User: The target is the ethanolamine utilization protein EutM from Halanaerobium: MANQSVGLIEVRGLVSAVHVVDAMVKAAGVKHLSTKKDLGGGLVTIVVEGDVGSVKAAVDAGKNSVSGRAEVFCAEIIPRPHPGLTKYLK

The starting design is a 90-residue minibinder: MSKKDKKEIIKLFKKIEKALKKNPFDVKRISDLLKAKEAKFDQIKSEKIGNKIIEIINFILKVRGEKPSKKDVKKLKKLIKDLIKAIKND

Backbone model:
């Protein structure tokens, strides 16, 4: 079983999501797993993986990248996600 | 998606392709080009079209800050061609 943690940020708008992805991968050694767009809601979810320290740094950087300009609806770190959850996040 | 919305999205990604050929791509340039149509991305109900748009954005973010190679331009052109095909088949 991999020792990968998952970081998740949910923001409104594709433009904000672009900034979030860029900030997350620049800030830490995380792998961008997915970006998923909510149908009709305008929300975009970014998922990254890495060790827990890297994921924490990436999530903090992602939140800061849009601070004052866009709403962050969710920012979560899941240290040991169940494999079934990871399937839905990809 | 309306016929007008389809045309606008196609024009946007062709403009992105043209911009990449001239200059290295970066996050600011991508976000500026996307702002004009941000609300329309929120209204895309096709998962196939949405995923293709995300695929193009992720590719551009991966190669950002570099002078585009012939391989990069060819890959981007193919991705945009696939997006246009998906839009027309919607």
């Amino acid at each position: 079983m991999a020792n990968q943690s998952v970081g998740l940020i949910e923001v409104r708008g594709l433009v904000s999501a672009v900034h979030v992805v860029d900030a997350m991968v620049k800030a830490a050694g995380v792998k961008h797993l997915s970006t998923k767009k909510d149908l009709g809601g305008g929300l975009v979810t970014i998922v990254v993986e890495g060790d827990v320290g890297s994921v924490k740094a990436a999530v903090d950087a992602g939140k800061n990248s849009v601070s004052g300009r866009a709403e962050v609806f969710c920012a979560e770190i899941i240290p040991r996600p169940h494999p079934g959850l990871t399937k839905y996040l990809k | 998606m309306s016929k007008k919305d389809k045309k606008e999205i196609i024009k946007l990604f062709k403009k992105i392709e043209k911009a990449l050929k001239k200059n290295p791509f970066d996050v600011k340039r991508i976000s500026d080009l996307l702002k004009a149509k941000e609300a329309k991305f929120d209204q895309i109900k096709s998962e196939k079209i949405g995923n293709k748009i995300i695929e193009i954005i992720n590719f551009i973010l991966k190669v950002r800050g570099e002078k585009p190679s012939k391989k990069d331009v060819k890959k981007l052109k193919k991705l945009i061609k696939d997006l246009i095909k998906a839009i027309k088949n919607d």

Where do they meet?

Advisor: Binder helices 2 and 3 lie against a target helix bearing L14, V15, V18, H19, V21 and D22, and reach T35 and K37 on a neighboring target strand. All structures and outcomes here are a model's predictions, not laboratory measurements.

User: What do the binder mutations L34M and K35R do together?

Advisor: In helix 2, L34 rests against target L14, and K35 against target V15. The variant comes out ahead in the prediction and becomes the baseline. The binder shifts: M34 meets target V15 and V18, while R35 hydrogen-bonds to target H19 and lies against target R69 despite their like charges. Flexible methionine and arginine's hydrogen bond may both help, but neither is isolated.

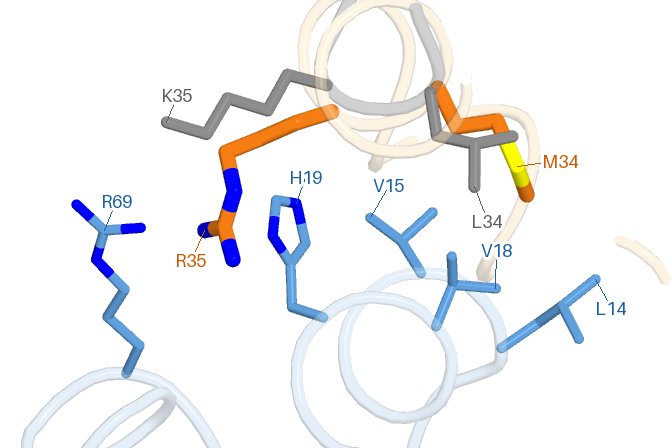
L34M and K35R near target L14, V15, V18, H19 and R69, with old side chains gray, new ones orange and target residues blue. In every panel, a dashed line is a polar contact in that particular model; a bond that most other predictions lack is treated as absent in the text.

User: What about K28F?

Advisor: K28, in helix 2, grazes target D22 and K26. The variant scores below the baseline. It has no reliable pose, so contacts cannot explain why, though an aromatic ring may suit this charged patch poorly.

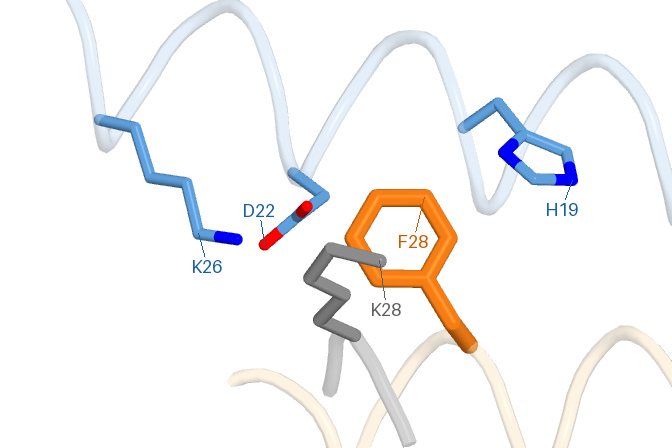
K28F near target H19, D22 and K26.

User: And M34W?

Advisor: M34 sits against target V15 and V18. Tryptophan underperforms in silico, and the binder cannot be placed with confidence. Its rigid rings may be too bulky here.

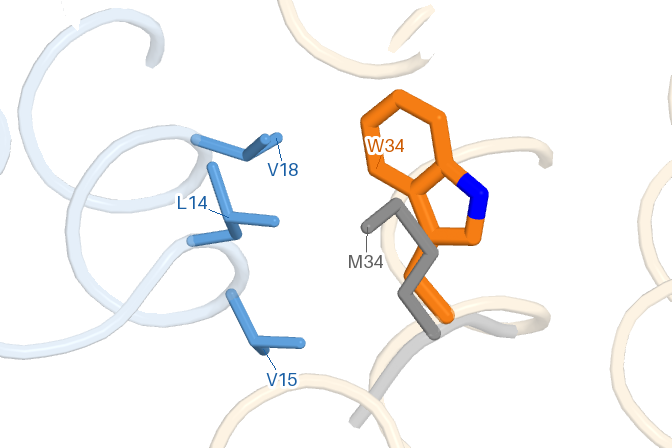
M34W beside target L14, V15 and V18.

User: How does R35D with E47D fare?

Advisor: R35 contacts target H19 and R69, while E47, in helix 3, touches target L39. The pair scores above the baseline, and both mutations are kept. D35 retains the hydrogen bond to H19 and forms a salt bridge with R69, as does binder E38. D47 adds a salt bridge to target K37 and a hydrogen bond to the backbone of target G40. Better charge pairing at either site could be responsible.

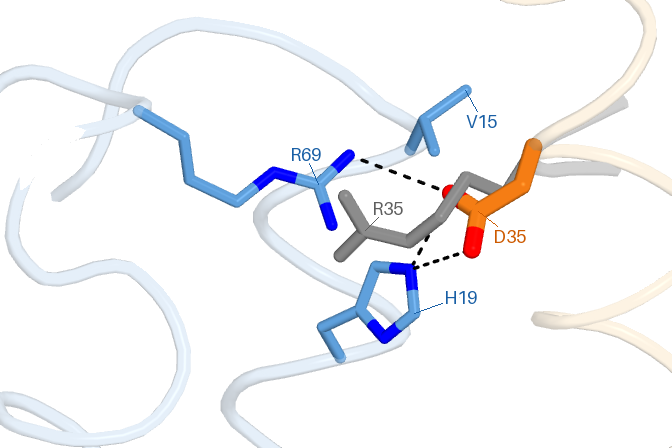
R35D with target V15, H19 and R69.

User: What if D35R restores the arginine, alongside G50E?

Advisor: D35 pairs with target R69, and G50, in helix 3, only brushes target L14 and K37. This variant outperforms the baseline in silico and replaces it. R35 gives up the salt bridge, but E50 forms one with K37, and binder N51 and I53 now reach target K37 and L14 respectively. Since R35 is back, the progress across these two variants points to D47 and E50 together.

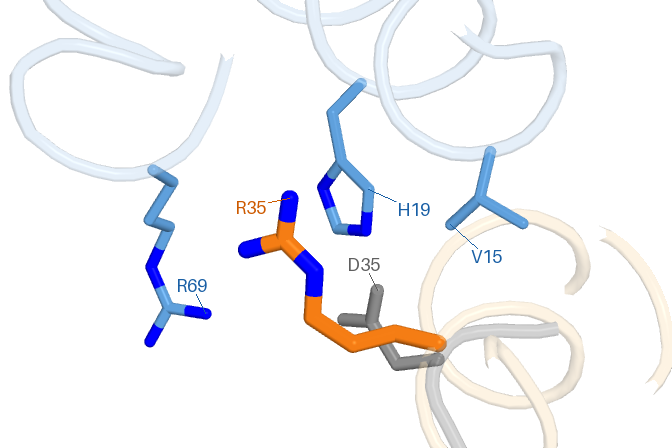
D35R with target V15, H19 and R69.

User: What happens with S31V?

Advisor: S31, in helix 2, nestles against target V18 and H19, with a backbone hydrogen bond to H19. Valine comes out behind in the prediction. It also reaches target D22, while binder N51 leaves target K37. A branched side chain may crowd this spot.

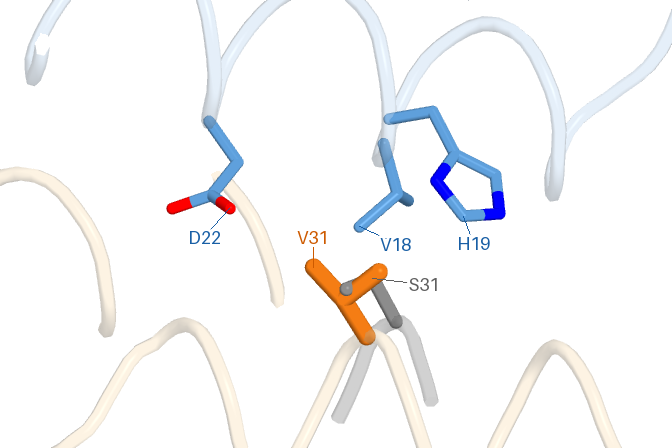
S31V beside target V18, H19 and D22.

User: And K28R with I53L?

Advisor: K28 skims target D22 and K26; I53 leans on target L14. The variant scores below the baseline. L53 keeps that contact, but R28 sits near the positive K26, which loses its salt bridge to binder D26. Repulsion is plausible, though I53L may contribute.

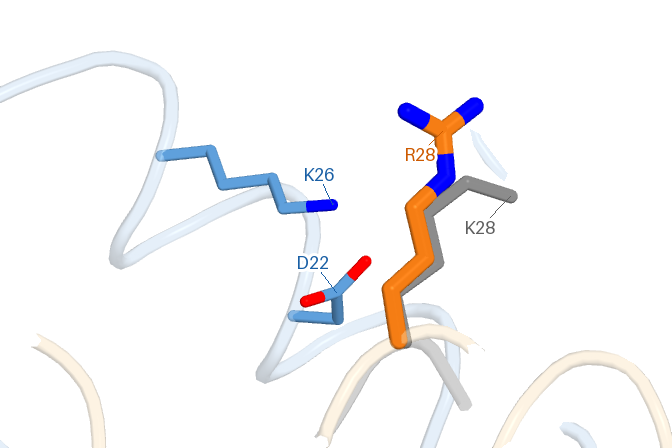
K28R near target D22 and K26.

User: What do R35P and L61F do?

Advisor: R35 hydrogen-bonds to target H19, and L61, in helix 3, covers target V21, V25 and H32. This pair comes out far behind in the prediction. The binder shifts, P35 hardly reaches H19, F61 adds target D22, and binder S31 loses its backbone hydrogen bond. Proline probably distorts helix 2.

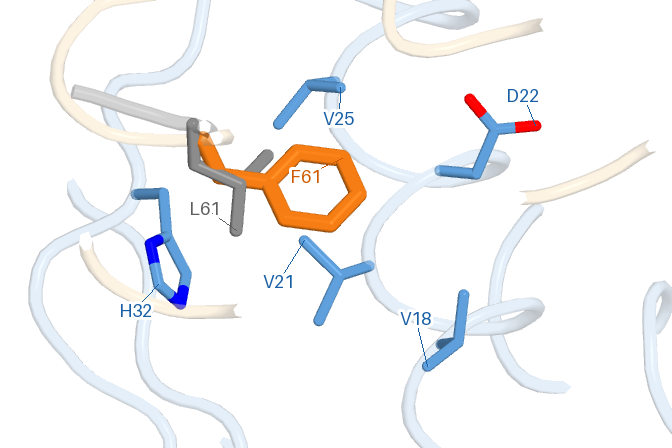
L61F among target V18, V21, D22, V25 and H32.

User: How about M34F with R35F?

Advisor: M34 now spans target L14, V15 and V18, with R35 against target H19 and R69. The variant underperforms badly in silico. F34 finds no stable contact, and F35 lands on target V18, V21 and D22. The adjacent rings may unseat helix 2.

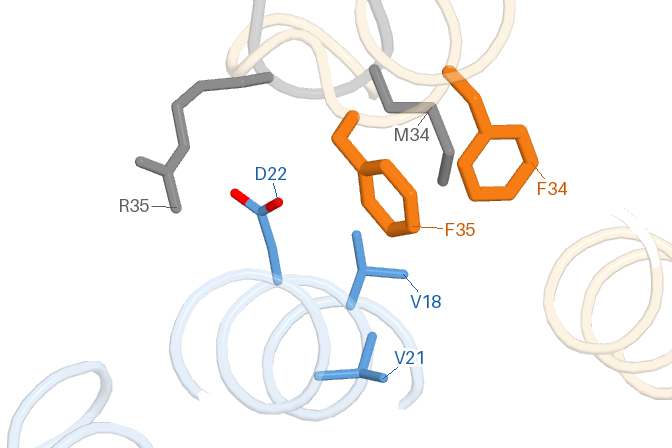
M34F and R35F with target V18, V21 and D22.

User: And L61F alone?

Advisor: L61 touches target V21, V25 and H32. Phenylalanine scores below the baseline. It additionally reaches target V18 and D22, but binder D26, S31 and M34 lose contacts, suggesting that the ring displaces them. The larger drop with R35P included implies that proline does harm of its own.

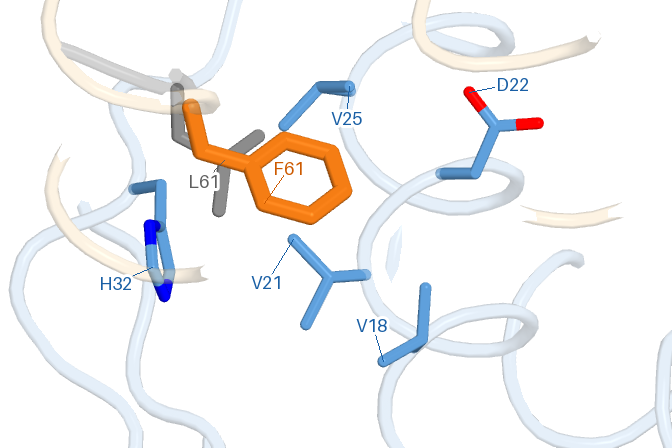
L61F beside target V18, V21, D22, V25 and H32.

User: What comes of N51D with I53V?

Advisor: In helix 3, N51 meets target K37 and I53 meets target L14. The variant scores far below the baseline. D51 forms a salt bridge with K37 and V53 still touches L14, but binder D26, D47 and L61 lose interactions. Another acid near D47 and E50 may upset their arrangement, or the shorter valine may fit less well.

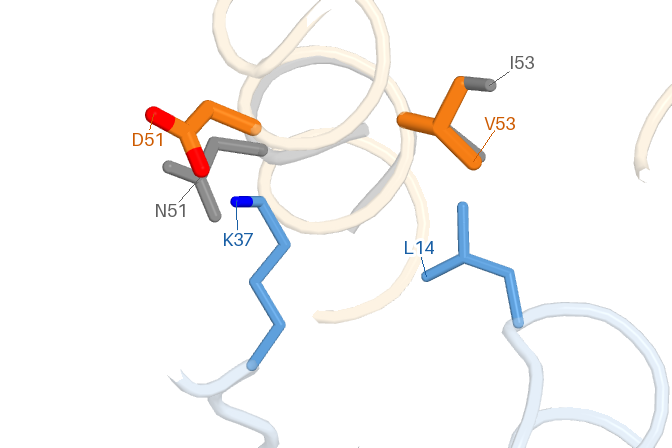
N51D and I53V with target L14 and K37.

User: And V27A with R35I?

Advisor: V27, in helix 2, rests on target D22, while R35 hydrogen-bonds to target H19. The pair comes out far behind in the prediction. A27 and I35 still touch those residues, but binder positions 31 and 35 lose their hydrogen bonds to H19, which may explain the drop.

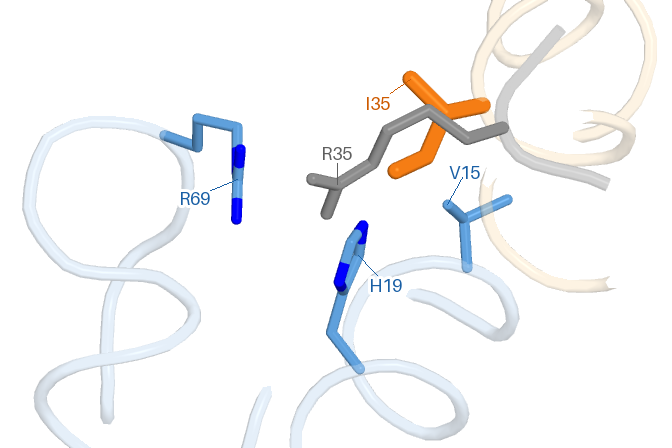
R35I near target V15, H19 and R69.

User: What about R35P with D47E?

Advisor: R35 engages target H19 and R69; D47 engages target K37, L39 and G40. This variant underperforms by a wide margin in silico. P35 merely grazes target V15, and E47 only skims L39. Likely causes are a disturbed helix and an acid too long for its site.

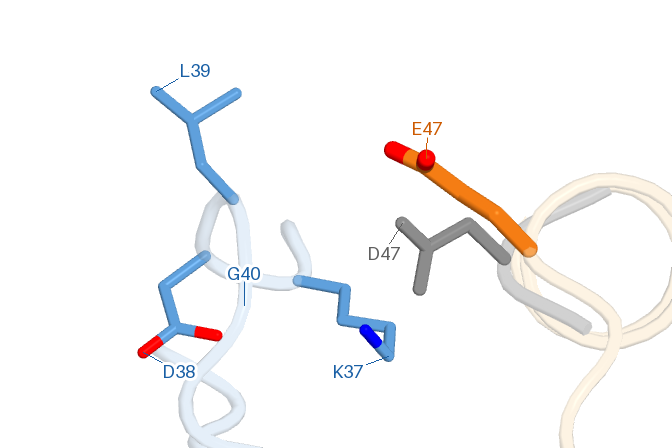
D47E beside target K37, D38, L39 and G40.

User: How does S31A do?

Advisor: S31 lies close against target V18 and H19. Alanine comes out ahead in the prediction and joins the baseline. It preserves those contacts and the backbone hydrogen bond, while binder K28 settles against target D22. Alanine is small and favors helices, which may be why it suits a spot that valine does not.

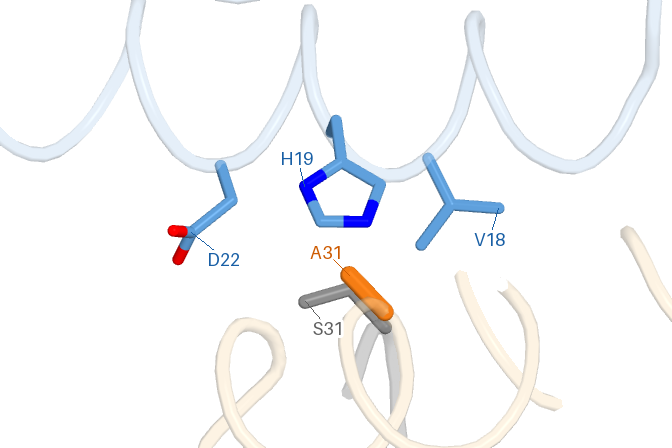
S31A beside target V18, H19 and D22.

User: And L61F with R64L?

Advisor: L61 contacts target V21, V25 and H32, and R64, in a binder loop, also meets V25. The variant scores below the baseline. F61 trades V25 for target V18 and D22, L64 scarcely reaches V25, and binder D26 loses its salt bridge. The ring again seems too large, although R64L may share the blame.

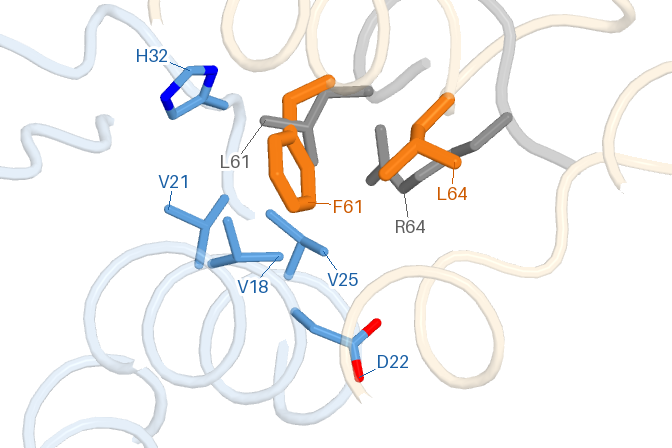
L61F and R64L with target V18, V21, D22, V25 and H32.

User: What do D32Y and R35K do?

Advisor: D32, in helix 2, brushes target H19, to which R35 hydrogen-bonds. The pair underperforms in silico. Y32 stays peripheral, and K35 touches target V15 and H19 without the hydrogen bond. Lysine seems to keep the repulsion from target R69 without arginine's compensation.

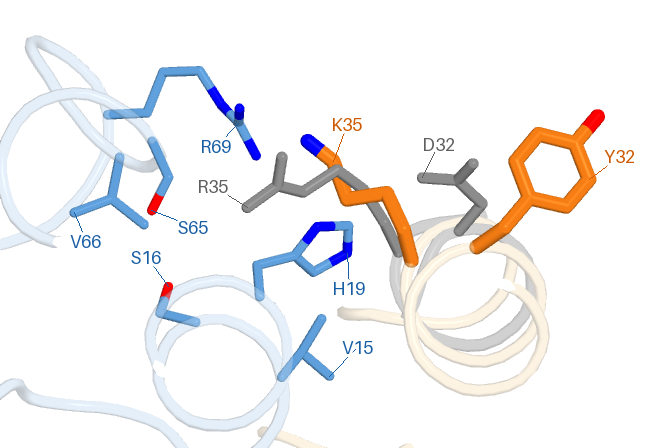
D32Y and R35K near target V15, H19 and R69.

User: How about D32H with E38M?

Advisor: D32 skims target H19, and E38, further along helix 2, lies on target V15. The variant comes out behind in the prediction. H32 and M38 make the same contacts as before, leaving the drop unexplained.

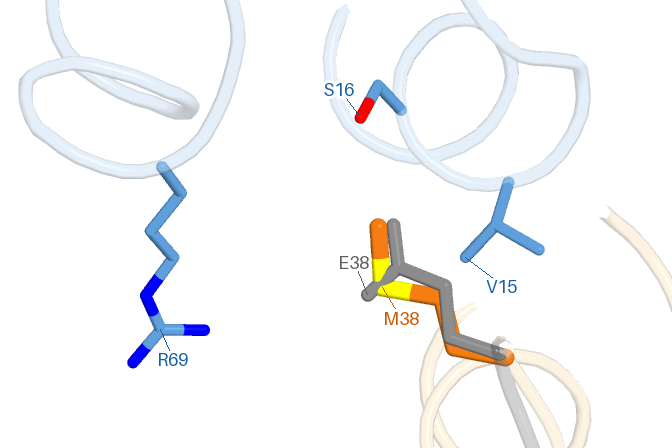
E38M near target V15, S16 and R69.

User: And F41I?

Advisor: F41, in helix 2, rests against target V15. Isoleucine scores about level with the baseline, so F41 stays. I41 touches target L14 and V15, suggesting that either hydrophobic shape serves.

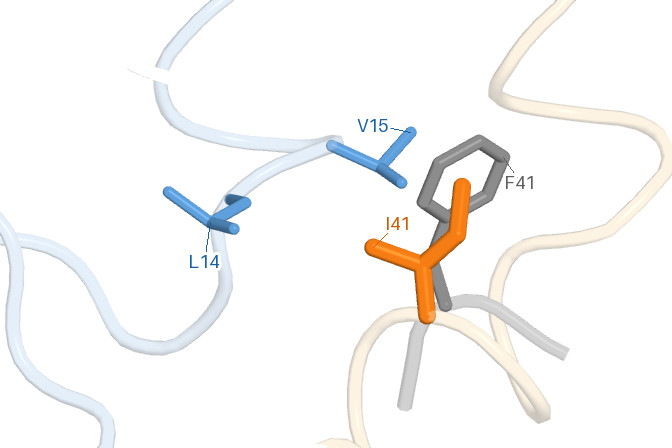
F41I beside target L14 and V15.

User: Which design is best overall?

Advisor: The one carrying S31A, L34M, K35R, E47D and G50E, which scores far above the start and has a confidently predicted interface: MSKKDKKEIIKLFKKIEKALKKNPFDVKRIADLMRAKEAKFDQIKSDKIENKIIEIINFILKVRGEKPSKKDVKKLKKLIKDLIKAIKND

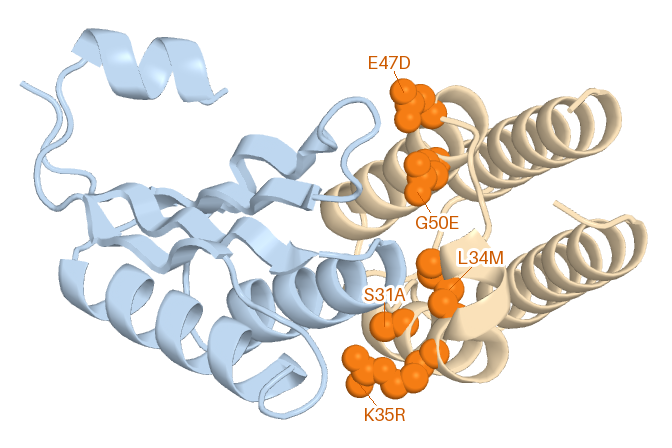
The final complex, with the target pale blue, the binder pale orange and side chains that differ from the start as orange spheres.

User: What does this target want from a binder?

Advisor: The predictions favor moderately sized hydrophobic side chains over target L14, V15, V18, V21 and V25, supplied by binder M34, I53, I54, I57 and L61, with phenylalanine or isoleucine at 41. At target H19, they favor a small alanine at binder position 31 and a hydrogen-bonding side chain at 35, where both arginine and aspartate appear in improved variants. Binder D47 and E50 complement target K37, and binder D26 pairs with target K26, a salt bridge that many lower-scoring variants lose.

The predictions disfavor aromatic rings at binder positions 28, 34 and 61, and valine at 31. Proline or hydrophobic residues at 35, and an extra acid at 51, also look worth avoiding, though that evidence comes from paired mutations.